User: The target is a DUF3127 domain-containing protein from Bacteroidota.

Target sequence: MFEITGVLKLKKDEQKVSDTFKKREFVLTDNSSNYPQHILFQLTNDRCSRLDEFNPGDGMKVSFFIRGREWQSKEGQIRYFTSLDAWKVERAGEKTSGSDNSSSKAETQTADSLPADEHDDLPF

Starting minibinder: SSLREEILELAERIVDIAEEYADKHEAFEYIKEEAEEIGDAAKKDPDEGLEYYFDYVESLFEILEELIEKNS

Predicted complex (target, then binder):
């Protein structure tokens, strides 16, 4: 189980995966080191609306799972995809006053989501 | 098809198990709700999307097992 606190950088629009399944991506900036990390997360279905109450610049704590899968093309090429699936988002201050470092510092990086960009181009 | 049936069976199993553990951690409710949504999608959507739903529901089951281990 992973948690990270950062600043909301970007909310993407909802993407319809199918008639009955949707997702919404957002980017959190983690400033805990000298090299800020911009980390992509996603929410699904009814949780997508939870971003409506946040604006870019707000402090935010994200609880998430790491989901990975292997995909093989018809030509036999294998690709791996990783996503950070947020199951809870909470308002947080800018933070840093570590009175009690309640969570371990698991820094999870993102990375190889599908070679998708900001368009509706997931191959579902 | 058999893939659709496999998705539905696993989703239903995840729902039952996550419901049993709902008091232990609020993430079990998330897992239950996601499995219900995947099951609903697999019932209604054309065959083209089923491999995505299957991969997702398998991942959810692995996450469920890990969460049980940490909260049992």
């Amino acid at each position: 189980m992973f948690e990270i606190t950062g600043v909301l950088k970007l909310k993407k629009d909802e993407q319809k995966v199918s008639d009955t399944f949707k997702k919404r991506e957002f980017v959190l900036t983690d400033n805990s080191s000298n090299y800020p990390q911009h980390i992509l997360f996603q929410l699904t279905n009814d949780r997508c609306s939870r971003l409506d109450e946040f604006n870019p610049g707000d402090g935010m704590k994200v609880s998430f799972f790491i989901r990975g899968r292997e995909w093989q093309s018809k030509e036999g090429q294998i690709r791996y995809f990783t996503s950070l699936d947020a199951w809870k988002v909470e308002r947080a201050g800018e933070k840093t006053s570590g009175s009690d470092n309640s969570s371990s510092k698991a820094e999870t990086q993102t990375a190889d989501s599908l070679p998708a960009d900001e368009h509706d181009d997931l191959p579902f | 098809s058999s893939l659709r049936e496999e998705i539905l069976e696993l989703a239903e199993r995840i729902v039952d198990i996550a419901e049993e553990y709902a008091d232990k951690h609020e993430a079990f409710e998330y897992i239950k709700e996601e499995a219900e949504e995947i099951g609903d999608a697999a019932k209604k959507d054309p065959d083209e999307g089923l491999e995505y739903y299957f991969d997702y529901v398998e991942s959810l089951f692995e996450i469920l097992e890990e969460l049980i281990e940490k909260n049992s």

Advisor: All structures and binding effects discussed here are computed predictions, not measurements.

User: Is the binder substitution Y30M beneficial, detrimental or neutral?

Advisor: It is predicted to be detrimental. It replaces an aromatic ring in helix 2 with a flexible side chain, but neither design docks convincingly, so contacts cannot explain the drop. The starting design remains the template, the best design so far, on which each candidate is built.

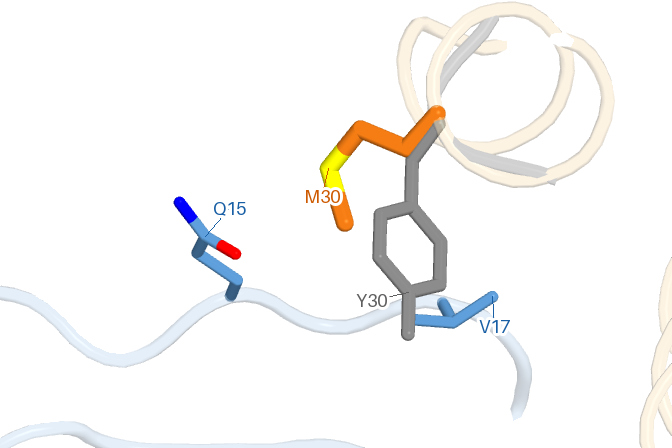
Y30M near target Q15 and V17, with the old binder laid onto the new pose, the old side chain gray, the new one orange and target residues blue. Dashes in these pictures mark polar contacts in a single prediction; the text follows the consensus of the predictions, so the two can differ.

User: Does Y53N give the target a stronger partner than the template?

Advisor: No, an equivalent one in the predictions. With either tyrosine or asparagine at this helix 3 position, the binder has no reliable placement on the target. Y53 stays.

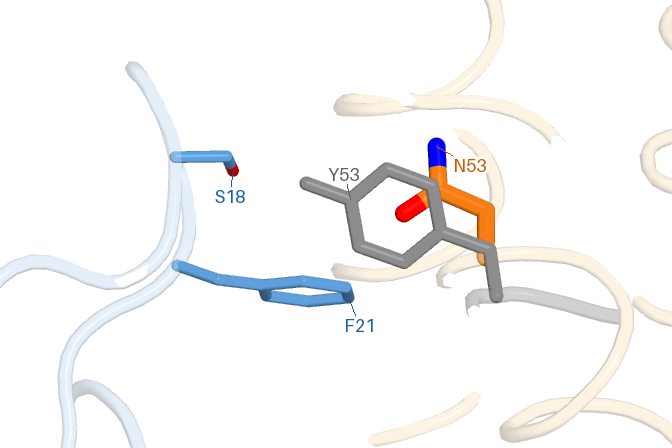
Y53N with target S18 and F21.

User: Does I31R raise, lower or preserve binding?

Advisor: It lowers predicted binding, so I31 stays. Putting a charge in place of a hydrophobic side chain in helix 2 might disturb the binder's own packing, but both complexes are too uncertain to show a cause.

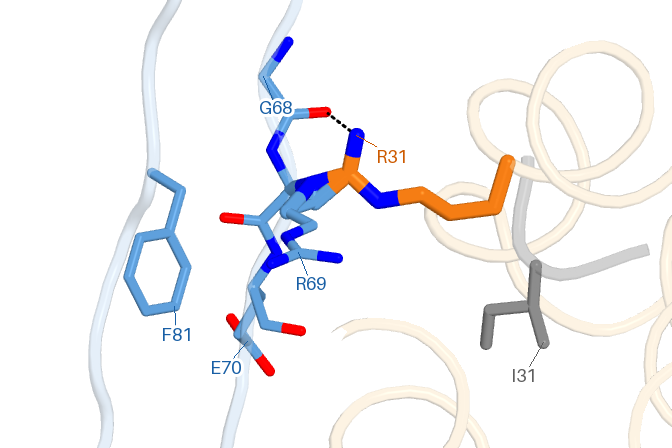
I31R near target G68, R69, E70 and F81, with the old binder laid onto the new pose.

User: What verdict would you give G49H?

Advisor: Favorable; modelled binding goes up. With glycine at this helix 3 position the binder has no dependable docking arrangement, whereas the candidate settles into one, with H49 resting against target S18. Histidine supplies a contact surface that glycine lacks, and replacing a flexible glycine may also steady the helix. The template now carries G49H.

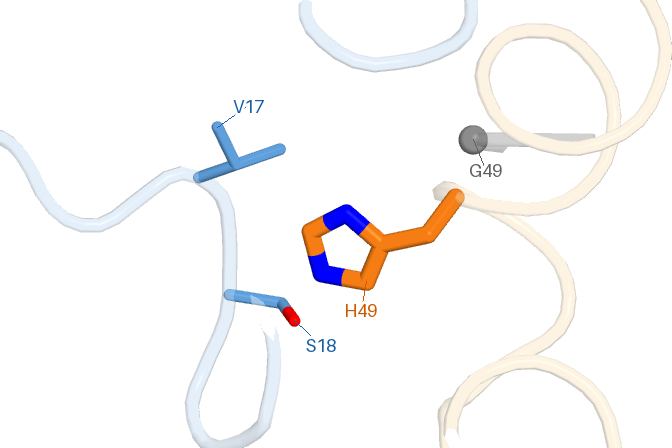
G49H with target V17 and S18.

User: Which label fits E33R: beneficial, detrimental or neutral?

Advisor: Neutral, as computed. In helix 2, binder E33 forms a salt bridge with target R47. Arginine pairs with the neighboring target D46 instead, but also brings its positive charge close to R47. The exchange of partners appears to come out even, and the template keeps E33.

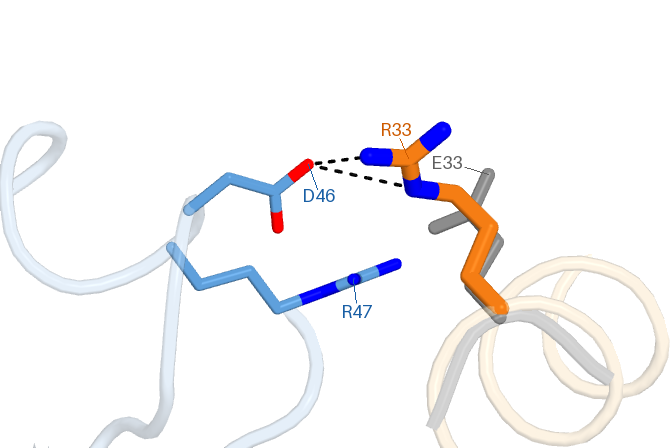
E33R with target D46 and R47.

User: Does E26Y make a stronger partner than the template?

Advisor: No, it is predicted to make a far weaker one. Binder E26, in helix 2, lies against target W87 and K88 and forms a salt bridge with that lysine. With tyrosine, the whole binder loses its reliable placement. The charge pair probably helps anchor the helix, which a neutral ring cannot do in the same way. E26 stays.

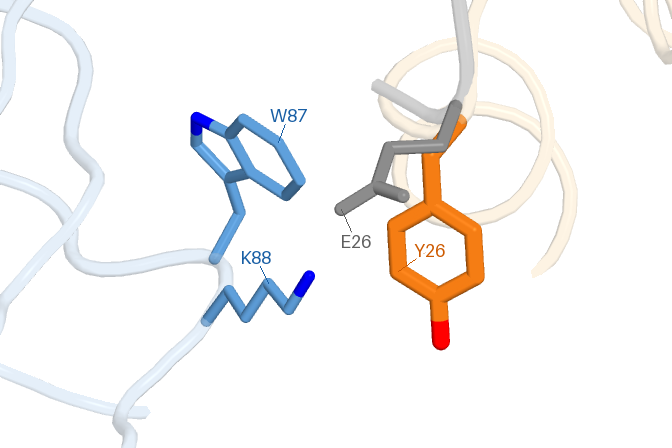
E26Y with target W87 and K88.

User: Is binding raised, lowered or preserved by Y30W?

Advisor: Lowered, according to the prediction. Binder Y30 nestles against target R47, F65 and W87, a largely aromatic patch well suited to a ring. Tryptophan touches the same residues, and binder E37 even gains a hydrogen bond to target N45, so the contacts do not account for the decline. Y30 stays.

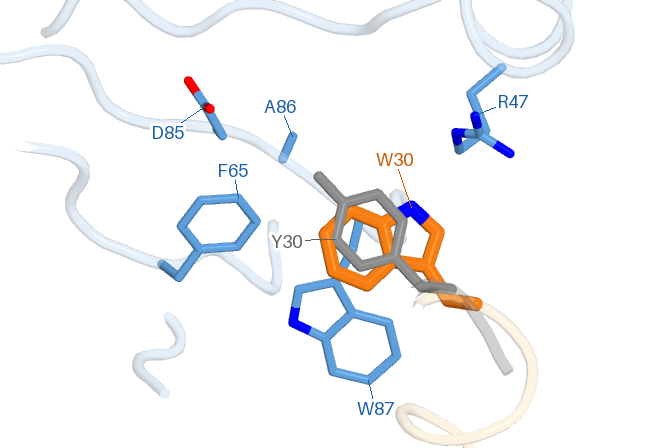
Y30W with target R47, F65, D85, A86 and W87.

User: What is the verdict on I63N?

Advisor: Favorable; expected binding goes up. This helix 3 position leans on target F65 both as isoleucine and as asparagine. An amide may suit a partly exposed site better than a hydrophobic branch, although the unchanged contact leaves the reason open. The template becomes G49H/I63N.

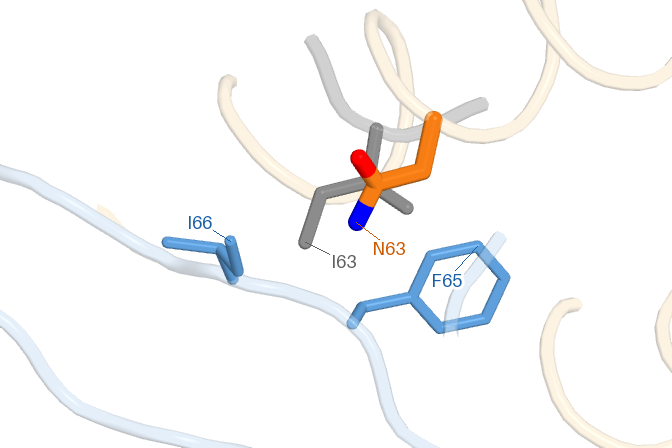
I63N with target F65 and I66.

User: On this template, is Y30W beneficial, detrimental or neutral?

Advisor: It is computed to be detrimental again. The larger ring meets target R47, F65 and W87 just as tyrosine does, and finds no new partner. Its bulk may fit less comfortably in this version of the complex, and Y30 is retained.

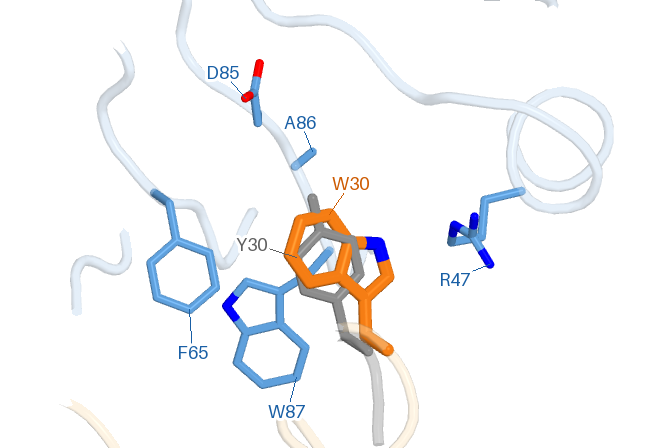
Y30W beside target R47, F65, D85, A86 and W87.

User: Does the target get a stronger partner with E33W?

Advisor: No, a much weaker one in the predictions. The salt bridge from binder E33 to target R47 disappears, and tryptophan only grazes that arginine. Since E33R is tolerated, the position seems to need a charged side chain that can pair with either target R47 or D46, and a bulky neutral ring pairs with neither. E33 stays.

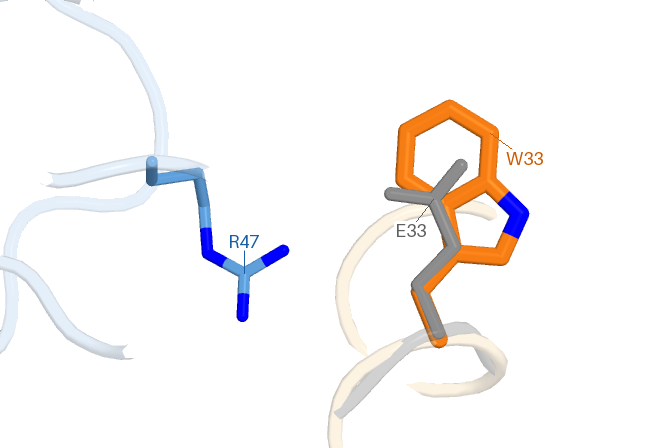
E33W with target R47.

User: Does E26V raise, lower or preserve binding?

Advisor: It sharply lowers modelled binding. Valine is too short to copy the glutamate's reach along target W87 and K88, and it has no charge to offer the lysine. As with tyrosine, the binder no longer docks convincingly. Such similar results from a small and a large neutral residue suggest that the salt bridge matters, so E26 is kept.

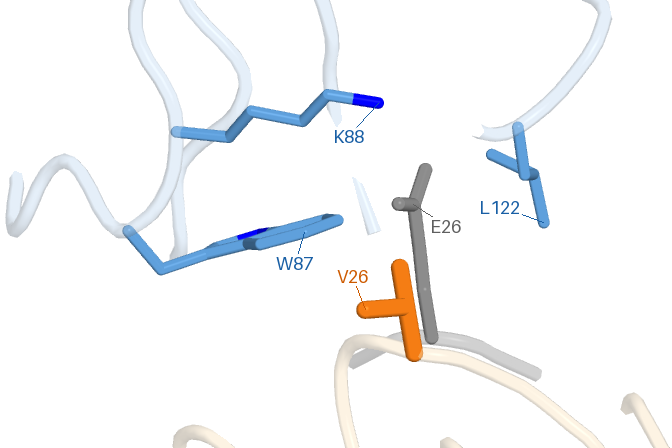
E26V with target W87, K88 and L122.

User: How would you judge K70R?

Advisor: Neutral; predicted binding is flat. Near the end of helix 3, lysine and arginine both merely brush target M1. Elsewhere, binder I31 gains contact with target F65 while binder Y52 loses contact with target F124. A swap that conserves charge at the rim of the interface apparently matters little, and K70 stays.

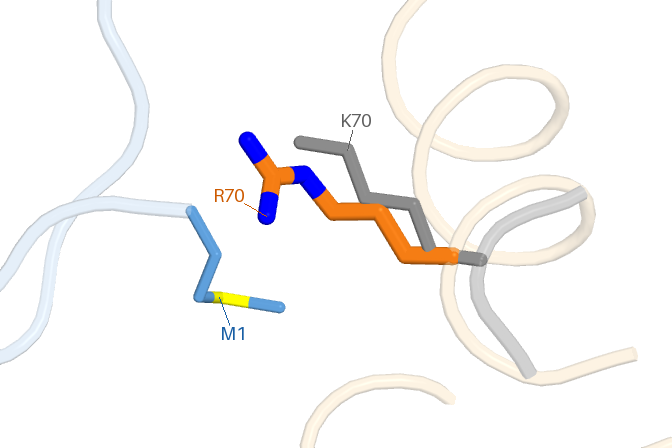
K70R with target M1.

User: Would you call H49Y beneficial, detrimental or neutral?

Advisor: Beneficial, by prediction. In the current template, H49 lies against target F124, while the new tyrosine sits against target S18. Its binder neighbors also engage: E48 reaches target L122, and Y52 both touches and hydrogen-bonds to target D112. The larger ring may seat this stretch of helix 3 better against the target's C-terminal loop. The template is now G49Y/I63N relative to the start.

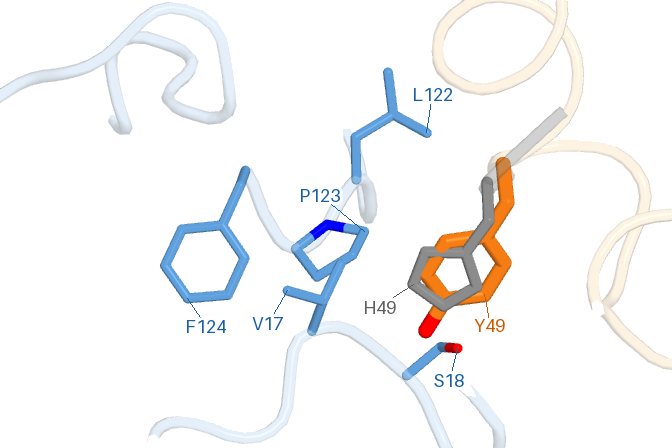
H49Y with target V17, S18, L122, P123 and F124.

User: Is the E34D candidate a stronger partner than the template?

Advisor: No, it is expected to be weaker. Binder E34, in helix 2, makes a hydrogen bond to target T44 and a salt bridge with target R47. Aspartate keeps the bridge but loses the hydrogen bond, probably because it is one carbon shorter. The contacts of binder E48 with target L122 and binder Y52 with target D112 also vanish. Reach seems to matter as well as charge, and E34 stays.

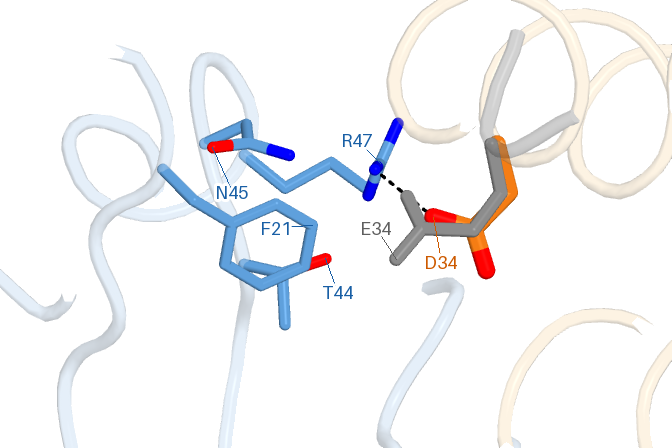
E34D with target F21, T44, N45 and R47.

User: Will Y53L raise, lower or preserve binding?

Advisor: It lowers computed binding. Binder Y53 rests on target F21 and hydrogen-bonds to target S18, and leucine keeps only the F21 contact. Binder A41 now touches F21 too, but binder E48 and Y52 let go of target L122 and D112, respectively. Leucine may be too small to span this site, so Y53 is retained.

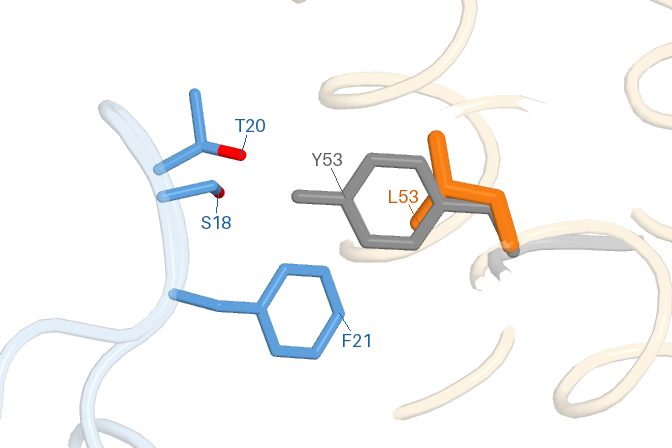
Y53L with target S18, T20 and F21.

User: What verdict does Y53F get?

Advisor: Favorable; predicted binding goes up. Phenylalanine gives up the hydrogen bond to target S18 but fits against both S18 and F21. Binder E37 also gains contact with target F21, and binder D45 gains a hydrogen bond to the backbone of target T20, despite approaching the like charge of target D19. The hydroxyl thus looks dispensable, which suggests that what leucine lacks is the ring. The template becomes G49Y/Y53F/I63N.

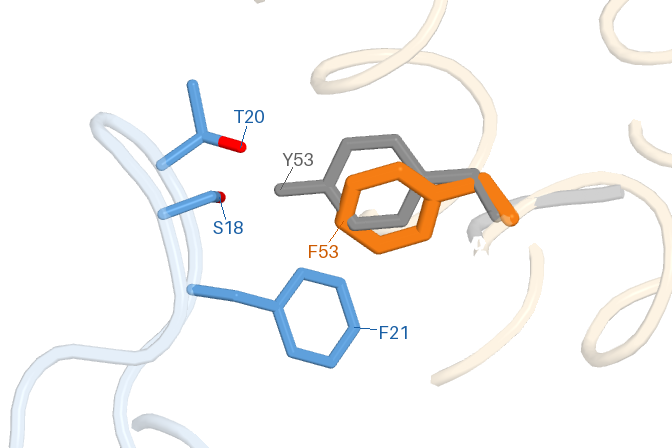
Y53F with target S18, T20 and F21.

User: Is E48T beneficial, detrimental or neutral?

Advisor: It is modelled as neutral. Binder E48, in helix 3, touches target L122, whereas the shorter threonine has no lasting contact with the target. That contact alone therefore seems to contribute little. The template keeps E48.

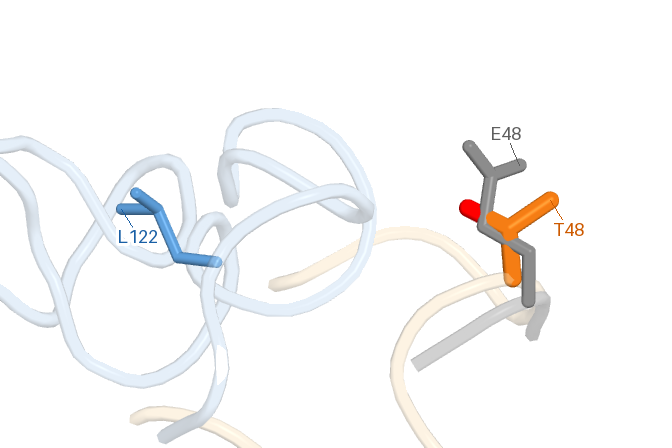
E48T with target L122.

User: Does Y30W make a stronger partner than the present template?

Advisor: No, an equivalent one by prediction. Tryptophan keeps the contacts with target R47, F65 and W87 and adds target D85, while binder I38 loses touch with target F21. These shifts may offset each other. The cost of the larger ring appears to depend on the rest of the binder, but it brings no gain on any template tried, so Y30 stays.

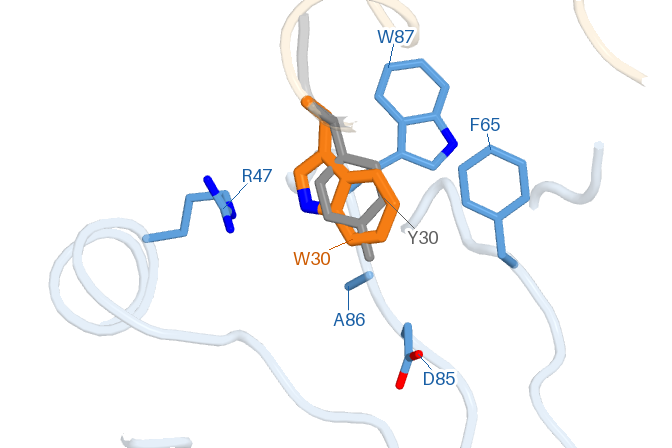
Y30W alongside target R47, F65, D85, A86 and W87.

User: Does D45E raise, lower or preserve binding?

Advisor: It lowers expected binding. Binder D45, in the loop between helices 2 and 3, hydrogen-bonds to target S18 and T20 and lies against T20, near the negative target D19. Glutamate keeps all of this and adds a hydrogen bond to the D19 backbone, but binder F53 loses contact with target S18. The longer side chain may nudge the neighboring ring out of place, so an extra hydrogen bond need not mean a better fit. D45 stays.

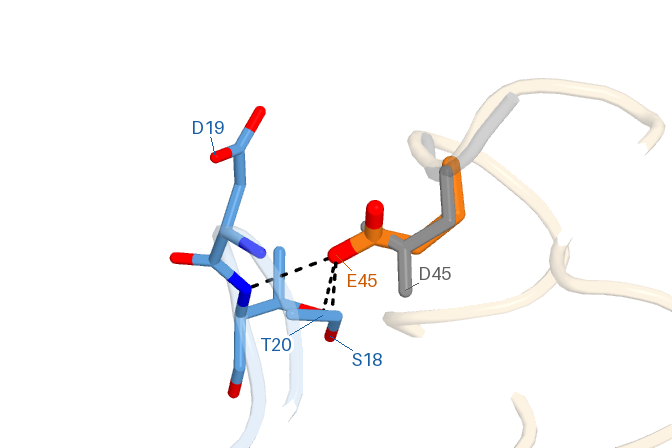
D45E with target S18, D19 and T20.

User: Which design is best overall?

Advisor: It is G49Y/Y53F/I63N, which is predicted to bind far better than the starting design and has a confidently modelled interface.

Final sequence: SSLREEILELAERIVDIAEEYADKHEAFEYIKEEAEEIGDAAKKDPDEYLEYFFDYVESLFENLEELIEKNS

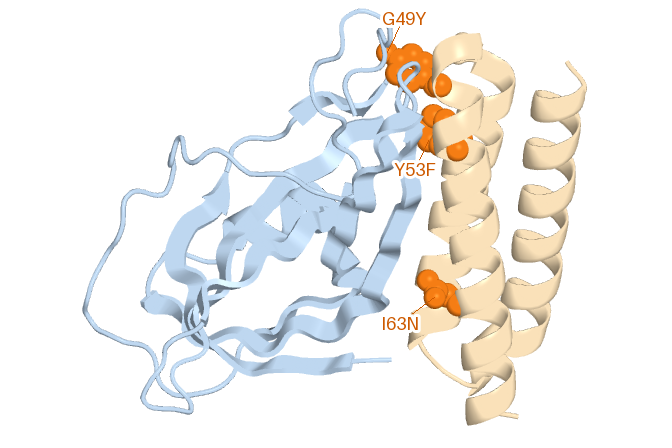
The whole final complex, with the target pale blue, the binder pale orange and the G49Y/Y53F/I63N side chains as orange spheres.

User: What does this target want from a binder?

Advisor: Along binder helix 2, the predictions favor long charged side chains around an aromatic ring. Binder E26 pairs with target K88, binder E33 and E34 pair with target R47, and E34 also reaches target T44. Arginine is an acceptable alternative at position 33. Among these charges, binder Y30 covers target R47, F65 and W87.

Along helix 3, they favor aromatic rings: binder Y49 meets target S18 and F124 in the final complex, and binder F53 meets target S18 and F21. Binder Y52 and Y56 extend this surface to target R67, though no candidate tests them. Asparagine is preferred to isoleucine at binder position 63, beside target F65, and the short aspartate at binder position 45 suits target S18 and T20.

The predictions argue most strongly against tyrosine or valine at binder position 26 and tryptophan at 33, each of which removes a salt bridge. They also disfavor shortening E34, lengthening D45, leaving glycine at 49 or putting leucine at 53. Tryptophan at 30 is neutral at best, and Y30M and I31R are unfavorable on the starting design. The peripheral binder positions 48 and 70 tolerate the substitutions tried but gain nothing from them.